Mutating a minibinder against an ACT domain-containing protein

The target is an ACT domain-containing protein from Eubacteriales.

Target sequence: MKGILTVVGRDEIGIIAGISNALSKLNINILDVNQTIMNSHFTMFMVVDLVRSDFSFDEIKNELTNLGKKMNLDIKIQREEIFESMHNI

Starting binder sequence: GKIRVKFYDPNGNYIVTVDAENEIEAIFLKLAYQLFEKYSKGGKFDPEKAKKLIKKYKKELKENQ

The predicted pose of the binder on its target:
Amino acid sequence: MKGILTVVGRDEIGIIAGISNALSKLNINILDVNQTIMNSHFTMFMVVDLVRSDFSFDEIKNELTNLGKKMNLDIKIQREEIFESMHNI
Amino acid sequence: GKIRVKFYDPNGNYIVTVDAENEIEAIFLKLAYQLFEKYSKGGKFDPEKAKKLIKKYKKELKENQ
């Protein structure tokens, strides 16, 4: 099962490092990263692999939401299936 | 107030307008569109799939609140 992680917030040092560390502790592998600045906001999405995580999707979602609150970022995660068109081509 | 976000295909043709509740939601909607464009394989852009994705993603954002 793959997830799509999206991050929006103020561009500050250590965002990618903090998120990568949290994903590692959740046993989530990063498959792809795309980062840019959009309307003066740090914006990033990651494709992640959830197969090896011992945590439920709801637990992962809660942990990432809490991380976002700690880092003053908006962090969202969805199952890849919400992006069905990405697989039907 | 609400922010109107307009989406265009790679050729500049209009697809859809969606109301975002704030600037952060507008940015998330634009990110979802970037995902669609980047991971659309075969180079075949389908404006109806793009419209459906944007609306579904907006609904999912509210459920993640």
């Amino acid at each position: 099962m793959k997830g799509i992680l999206t991050v929006v917030g103020r561009d500050e040092i250590g965002i990618i490092a903090g998120i990568s560390n949290a994903l590692s502790k959740l046993n989530i592998n990063i498959l792809d990263v795309n980062q840019t600045i959009m309307n003066s906001h740090f914006t990033m999405f990651m494709v992640v692999d959830l197969v090896r995580s011992d945590f439920s999707f709801d637990e992962i979602k809660n942990e990432l939401t809490n991380l976002g609150k700690k880092m003053n970022l908006d962090i969202k995660i969805q199952r890849e299936e919400i992006f069905e068109s990405m697989h039907n081509i | 107030g609400k922010i109107r976000v307009k989406f265009y295909d790679p050729n500049g043709n209009y697809i859809v307008t969606v109301d975002a509740e704030n600037e952060i939601e507008a940015i998330f909607l634009k990110l979802a569109y970037q995902l669609f464009e980047k991971y659309s394989k075969g180079g075949k852009f389908d404006p109806e799939k793009a419209k459906k994705l944007i609306k579904k993603y907006k609904k999912e954002l509210k459920e993640n609140q």

All structures here, and all judgments of whether a mutation strengthens, weakens or preserves binding, are computed rather than measured.

Trial 1 changes the binder's K to L at both positions 30 and 41, and computed binding goes down. These first-helix lysines lie against target M38 and I89, respectively, and the variant cannot be placed reliably on the target. Leucine might seem to suit such nonpolar partners, so the contacts leave the loss unexplained. The starting design remains the running best.

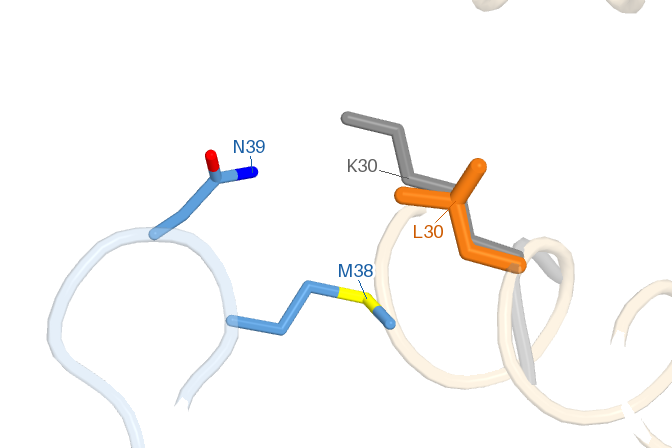
K to L at position 30 near target M38 and N39, with the old side chain gray, the new one orange and target residues blue. Here and below, any dashes link polar atoms that lie close in one sampled model; the text goes by what most predictions agree on, which may be fewer bonds.

Trial 2 makes L to R at position 35 and L to Y at position 53, and computed binding is about unchanged. Both leucines touch target F83, and neither replacement does. Binder R35 keeps target I4 and F45 and adds a hydrogen bond to T6, while binder Y53, on the second helix, meets target I82. Gains and losses may cancel, and neither mutation is kept.

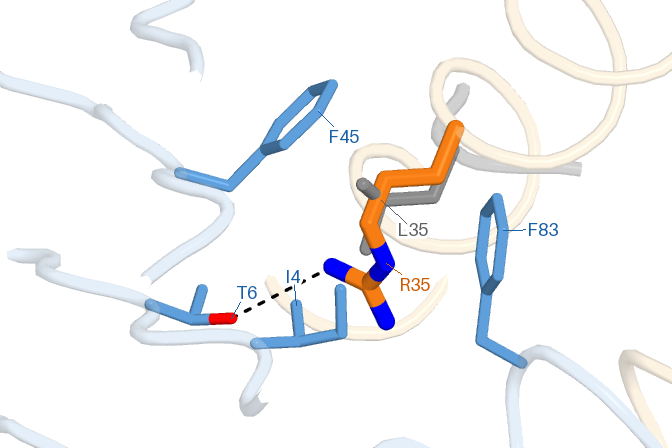
L to R at position 35, with target I4, T6, F45 and F83.

Trial 3 pairs I to G at position 27 with L to Y at position 61 and is computed to be unfavorable. Binder I27 rests on target V8 and H41, and binder L61 on target K76, but the variant has no dependable pose. Glycine removes a side chain and tends to loosen helices, a plausible cause, though the tyrosine may contribute.

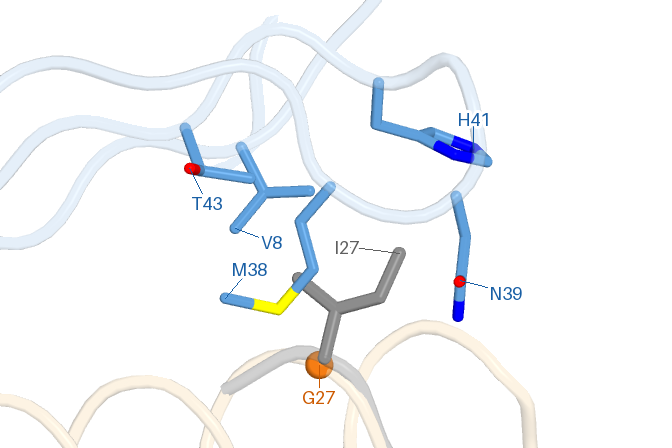
I to G at position 27, overlaid on the earlier pose, with target V8, M38 and H41.

Trial 4 makes I to L at position 27, and computed binding goes up. Leucine retains target V8 and H41 and also reaches M38, N39 and T43. Nearby, binder L31 gains target M44 and binder Q34 gains target M38. Leucine branches farther from the backbone than isoleucine, which probably suits both this patch and the helix. This design becomes the running best.

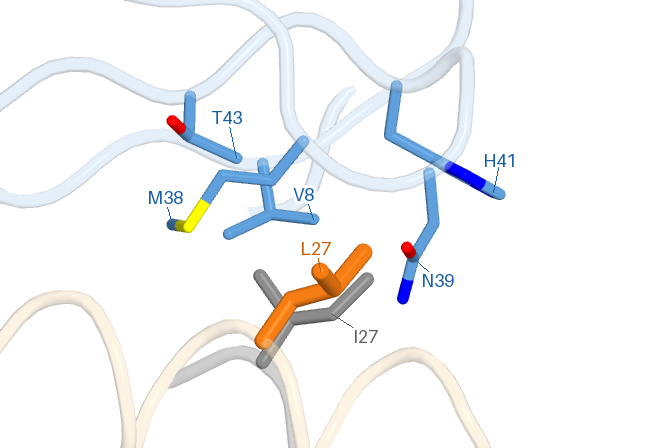
I to L at position 27, with target V8, M38, N39, H41 and T43.

In trial 5, L to M at position 31 is computed to be unfavorable. Binder L31 sits among target T6, M38, T43, M44 and F45, all on strands. With methionine the model finds no convincing placement, perhaps because a flexible, unbranched chain fits this site less snugly. Leucine stays.

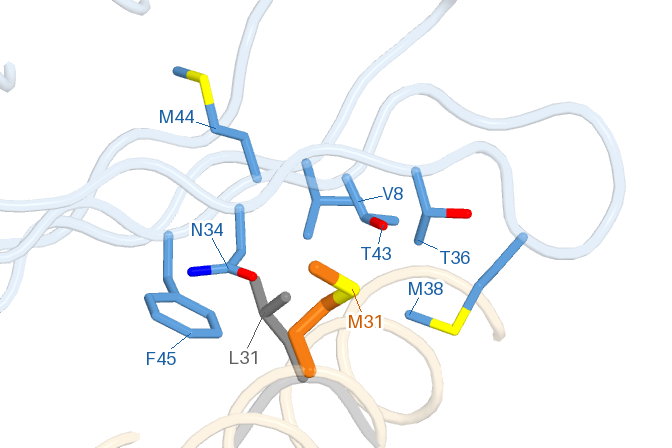
L to M at position 31, overlaid on the earlier pose, with target M38, T43, M44 and F45.

Trial 6 combines A to I at position 32 with E to L at position 60, and computed binding goes up sharply. Binder A32 has no lasting target contact, whereas isoleucine reaches target F83. At position 60, leucine replaces a charged side chain against target I82. Both plausibly improve the nonpolar match, but their shares cannot be separated. Both join the running best.

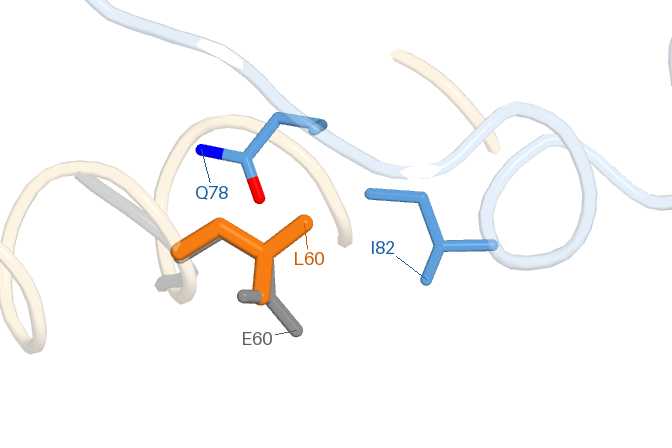
E to L at position 60, with target Q78 and I82.

Trial 7, N to E at position 64, is computed to be roughly neutral. A hydrogen bond to target K61 gives way to a salt bridge with it and a hydrogen bond to target Q78. Near the binder's end, competition from water may leave little net gain. Asparagine is retained.

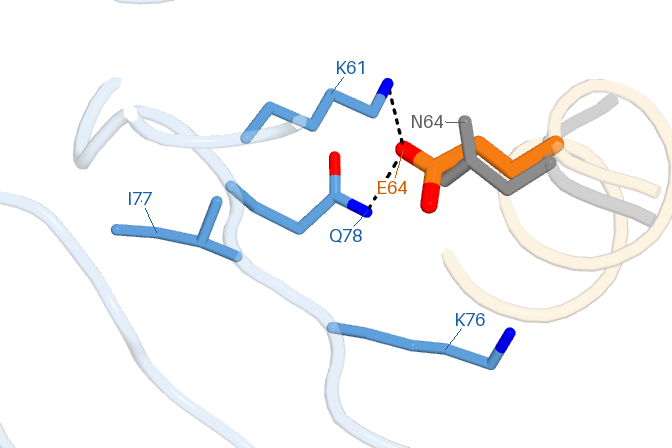
N to E at position 64, with target K61, K76 and Q78.

Trial 8 makes I to T at position 24 and F to H at position 28, and the pair is computed to be favorable. Threonine keeps isoleucine's contacts with target V8 and D74. Histidine, like phenylalanine, lies against target T6, V7, V8, D74 and K76, but adds hydrogen bonds to T6 and D74. This partly polar patch seems to prefer polar partners, though neither mutation is tested alone. Both enter the running best, even though binder I32 loses target F83.

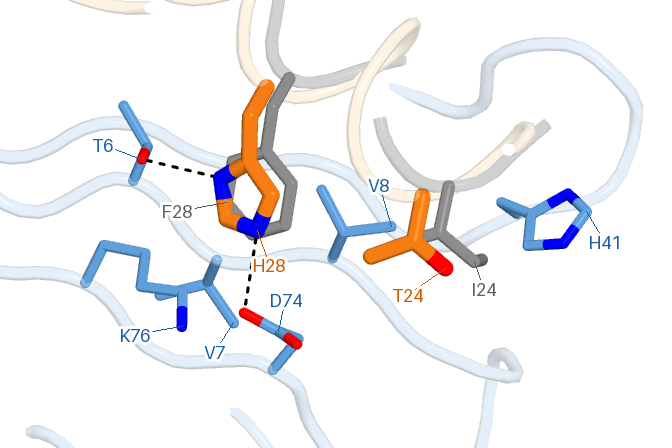
F to H at position 28 and I to T at position 24, with target T6, V8, D74 and K76.

Trial 9 makes H to R at position 28 and L to V at position 35, and computed binding goes down steeply. Arginine forms a salt bridge with target D74 but loses V7, while valine keeps leucine's partners, target I4, F45 and M86. Binder Y57 also loses its hydrogen bond to target T6. The long arginine may disturb its neighbors, or the short valine may fill its site poorly. A new salt bridge does not guarantee a gain.

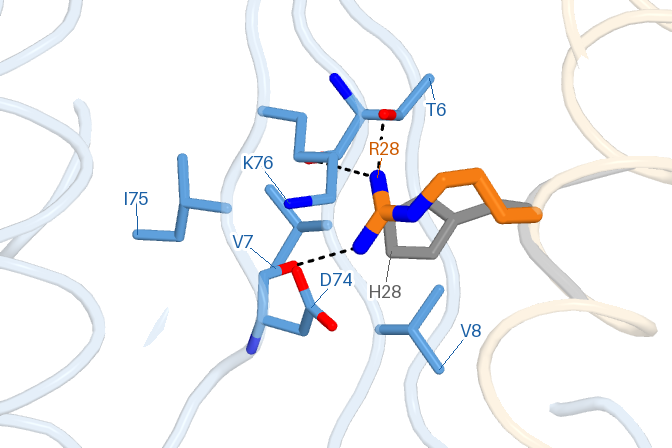
H to R at position 28, with target T6, V7, V8, D74 and K76.

Trial 10 joins Q to M at position 34 with N to E at position 64, and computed binding holds about steady. Methionine touches target M38 just as glutamine does. Glutamate forms salt bridges with target K61 and K76, apparently an even trade for asparagine's hydrogen bonds. Neither is carried forward.

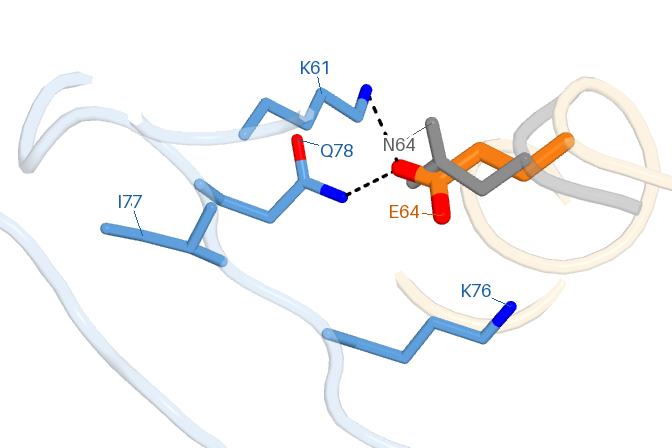
N to E at position 64, with target K61, K76 and Q78.

In trial 11, D to E at position 19 leaves computed binding much the same. This position lies on a binder strand, and neither side chain holds a contact with the target, which probably explains the indifference. The running best is unchanged.

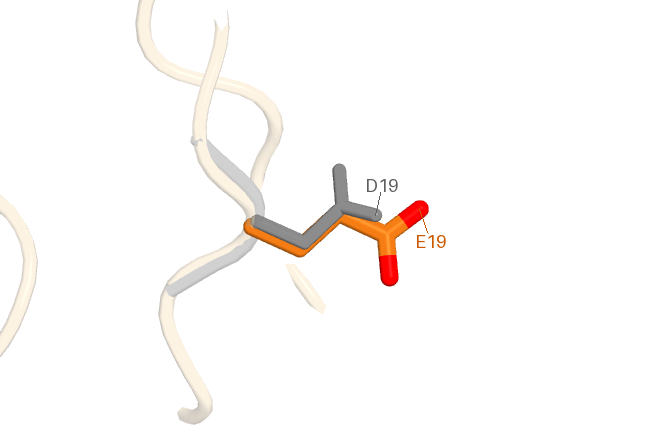
D to E at position 19, with no target residue near enough to draw.

Trial 12 makes E to Q at position 23 and L to T at position 35, which together are computed to be unfavorable. Binder E23 rests on target H41, whereas glutamine only grazes H41 and N39. Threonine keeps target I4 and F45 but loses M86. It may be too short and polar for this site, although either mutation could be responsible.

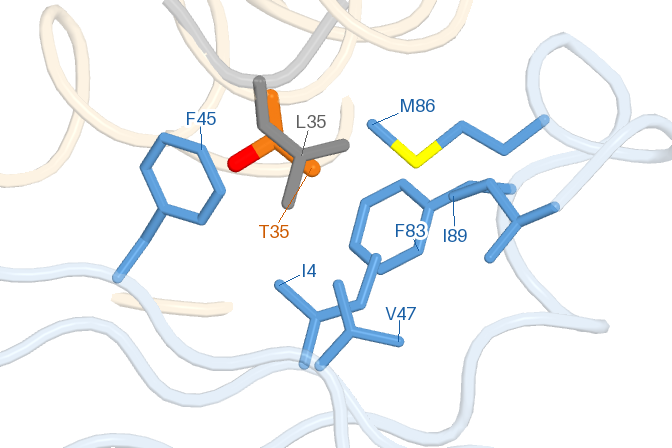
L to T at position 35, with target I4, F45 and M86.

Trial 13 makes L to Q at position 31 and N to L at position 64, and computed binding goes far down. No trustworthy pose emerges. Glutamine would put an amide against target M38, M44 and F45, and leucine cannot supply asparagine's side-chain hydrogen bond to target K61. Either could be costly.

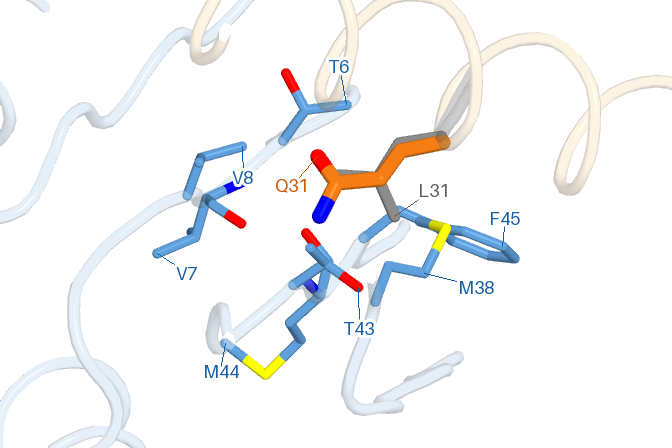
L to Q at position 31, overlaid on the earlier pose, with target M38, T43, M44 and F45.

Trial 14 applies L to M at position 31 to the current running best, and computed binding goes down. This time there is a pose to inspect: methionine keeps target T6, T43 and M44 and gains V7, but loses M38 and F45. As in trial 5, shape appears to matter beyond nonpolar character.

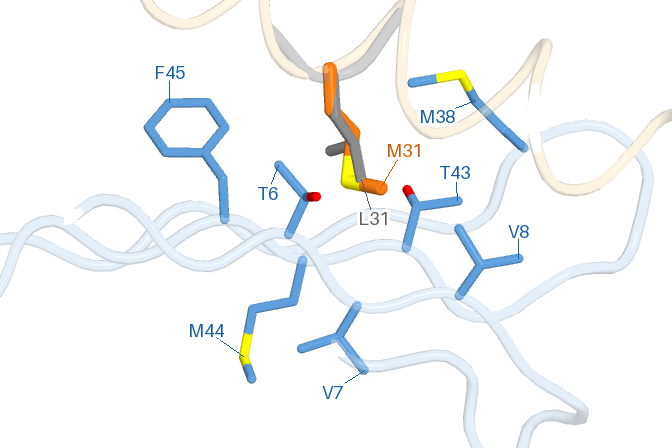
L to M at position 31, with target T6, V7, M38, T43, M44 and F45.

Trial 15, K to Y at position 38, is computed to be unfavorable. Binder K38 forms a salt bridge with target D32. Tyrosine hydrogen bonds to that aspartate and touches target F45, but these contacts apparently do not repay the lost charge pairing.

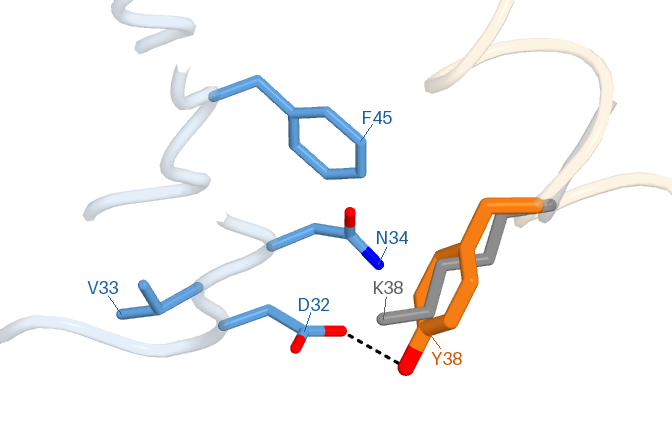
K to Y at position 38, with target D32 and F45.

Trial 16 makes Q to M at position 34 and S to T at position 40, with little change in computed binding. Position 34 again keeps target M38, and neither residue at position 40 engages the target steadily, so there seems little to gain. Neither mutation is adopted.

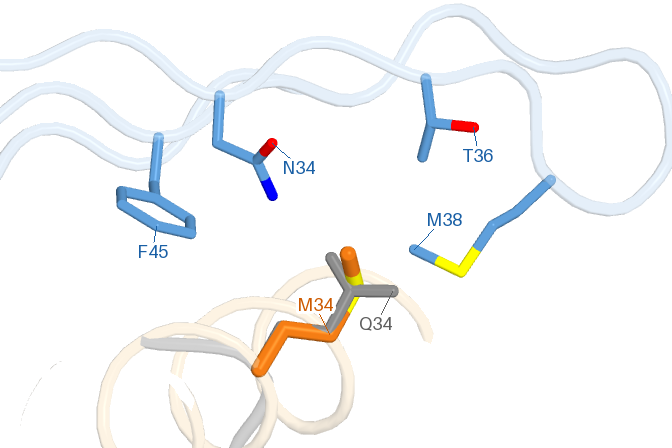
Q to M at position 34, with target T36, M38 and F45.

Trial 17 combines S to T at position 40 with N to E at position 64 and is computed to be about neutral. Threonine finds no steady partner, while glutamate again pairs with target K61 and hydrogen bonds to Q78. One polar arrangement seems as good as the other, and the running best stands.

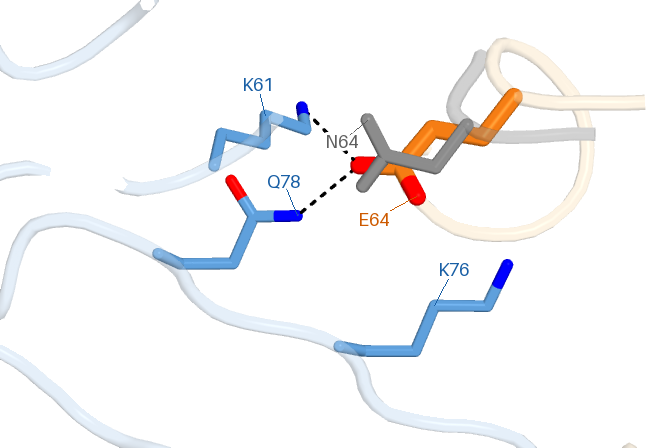
N to E at position 64, with target K61, K76 and Q78.

In trial 18, L to F at position 53 sends computed binding down. Phenylalanine keeps target M86 and adds I82, but binder E23, K49 and Y57 lose their packing against target H41, S85 and T6, respectively. The larger ring may shift the binder, although tyrosine here was tolerated in trial 2, in an earlier design and alongside another mutation.

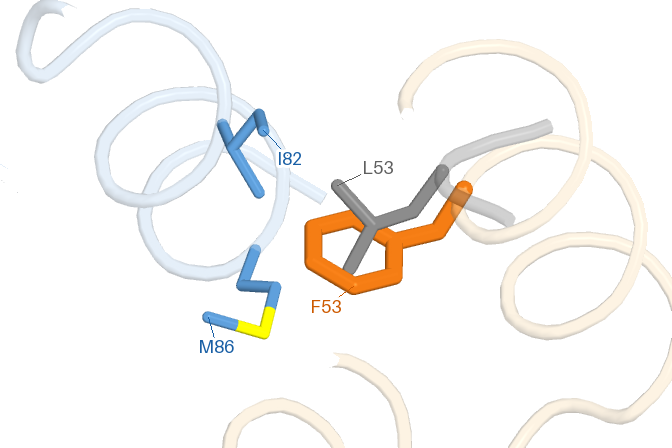
L to F at position 53, with target I82 and M86.

Trial 19 makes L to H at position 31 and L to K at position 60, and the pair is computed to be strongly unfavorable. Histidine hydrogen bonds to target T43 but loses T6 and M38, while lysine keeps target I82 and loses Q78. Both bring polar groups to largely nonpolar partners, a likely cost that cannot be divided between them.

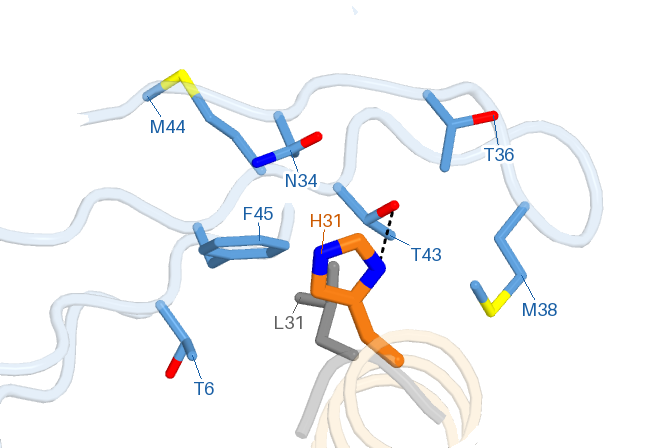
L to H at position 31, with target T6, M38, T43, M44 and F45.

The overall best is the design from trial 8, predicted to bind far better than the start and with a confidently modelled interface. It carries I to T at position 24, I to L at 27, F to H at 28, A to I at 32 and E to L at 60.

Final binder sequence: GKIRVKFYDPNGNYIVTVDAENETEALHLKLIYQLFEKYSKGGKFDPEKAKKLIKKYKKLLKENQ

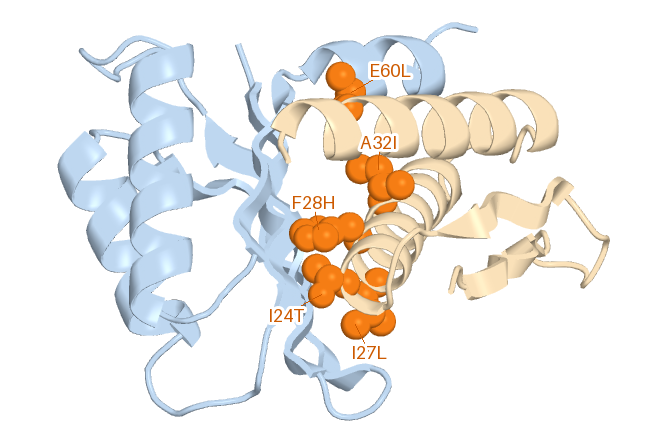
The final complex, with the target pale blue, the binder pale orange and side chains that differ from the start as orange spheres.

The predictions favor a binder whose first helix lays leucines at positions 27, 31 and 35 across the target's strands, covering V8, M38, M44, F45 and I4. Polar partners flank this core: binder T24 and H28, favored as a pair, meet target D74, and binder K38 and Y39 meet target D32. On the second helix, binder L53 and L60 cover target M86 and I82, with L60 favored together with binder I32, while binder Y57 hydrogen bonds to target T6.

Binder positions 19, 34, 40 and 64 tolerate the modest swaps tried without a computed gain. The predictions argue against replacing binder L31, even with methionine, and against tyrosine at 38 or phenylalanine at 53. Less certainly, because the mutations come in pairs, they also disfavor glycine at 27, arginine at 28, short side chains at 35 and a charge at 60.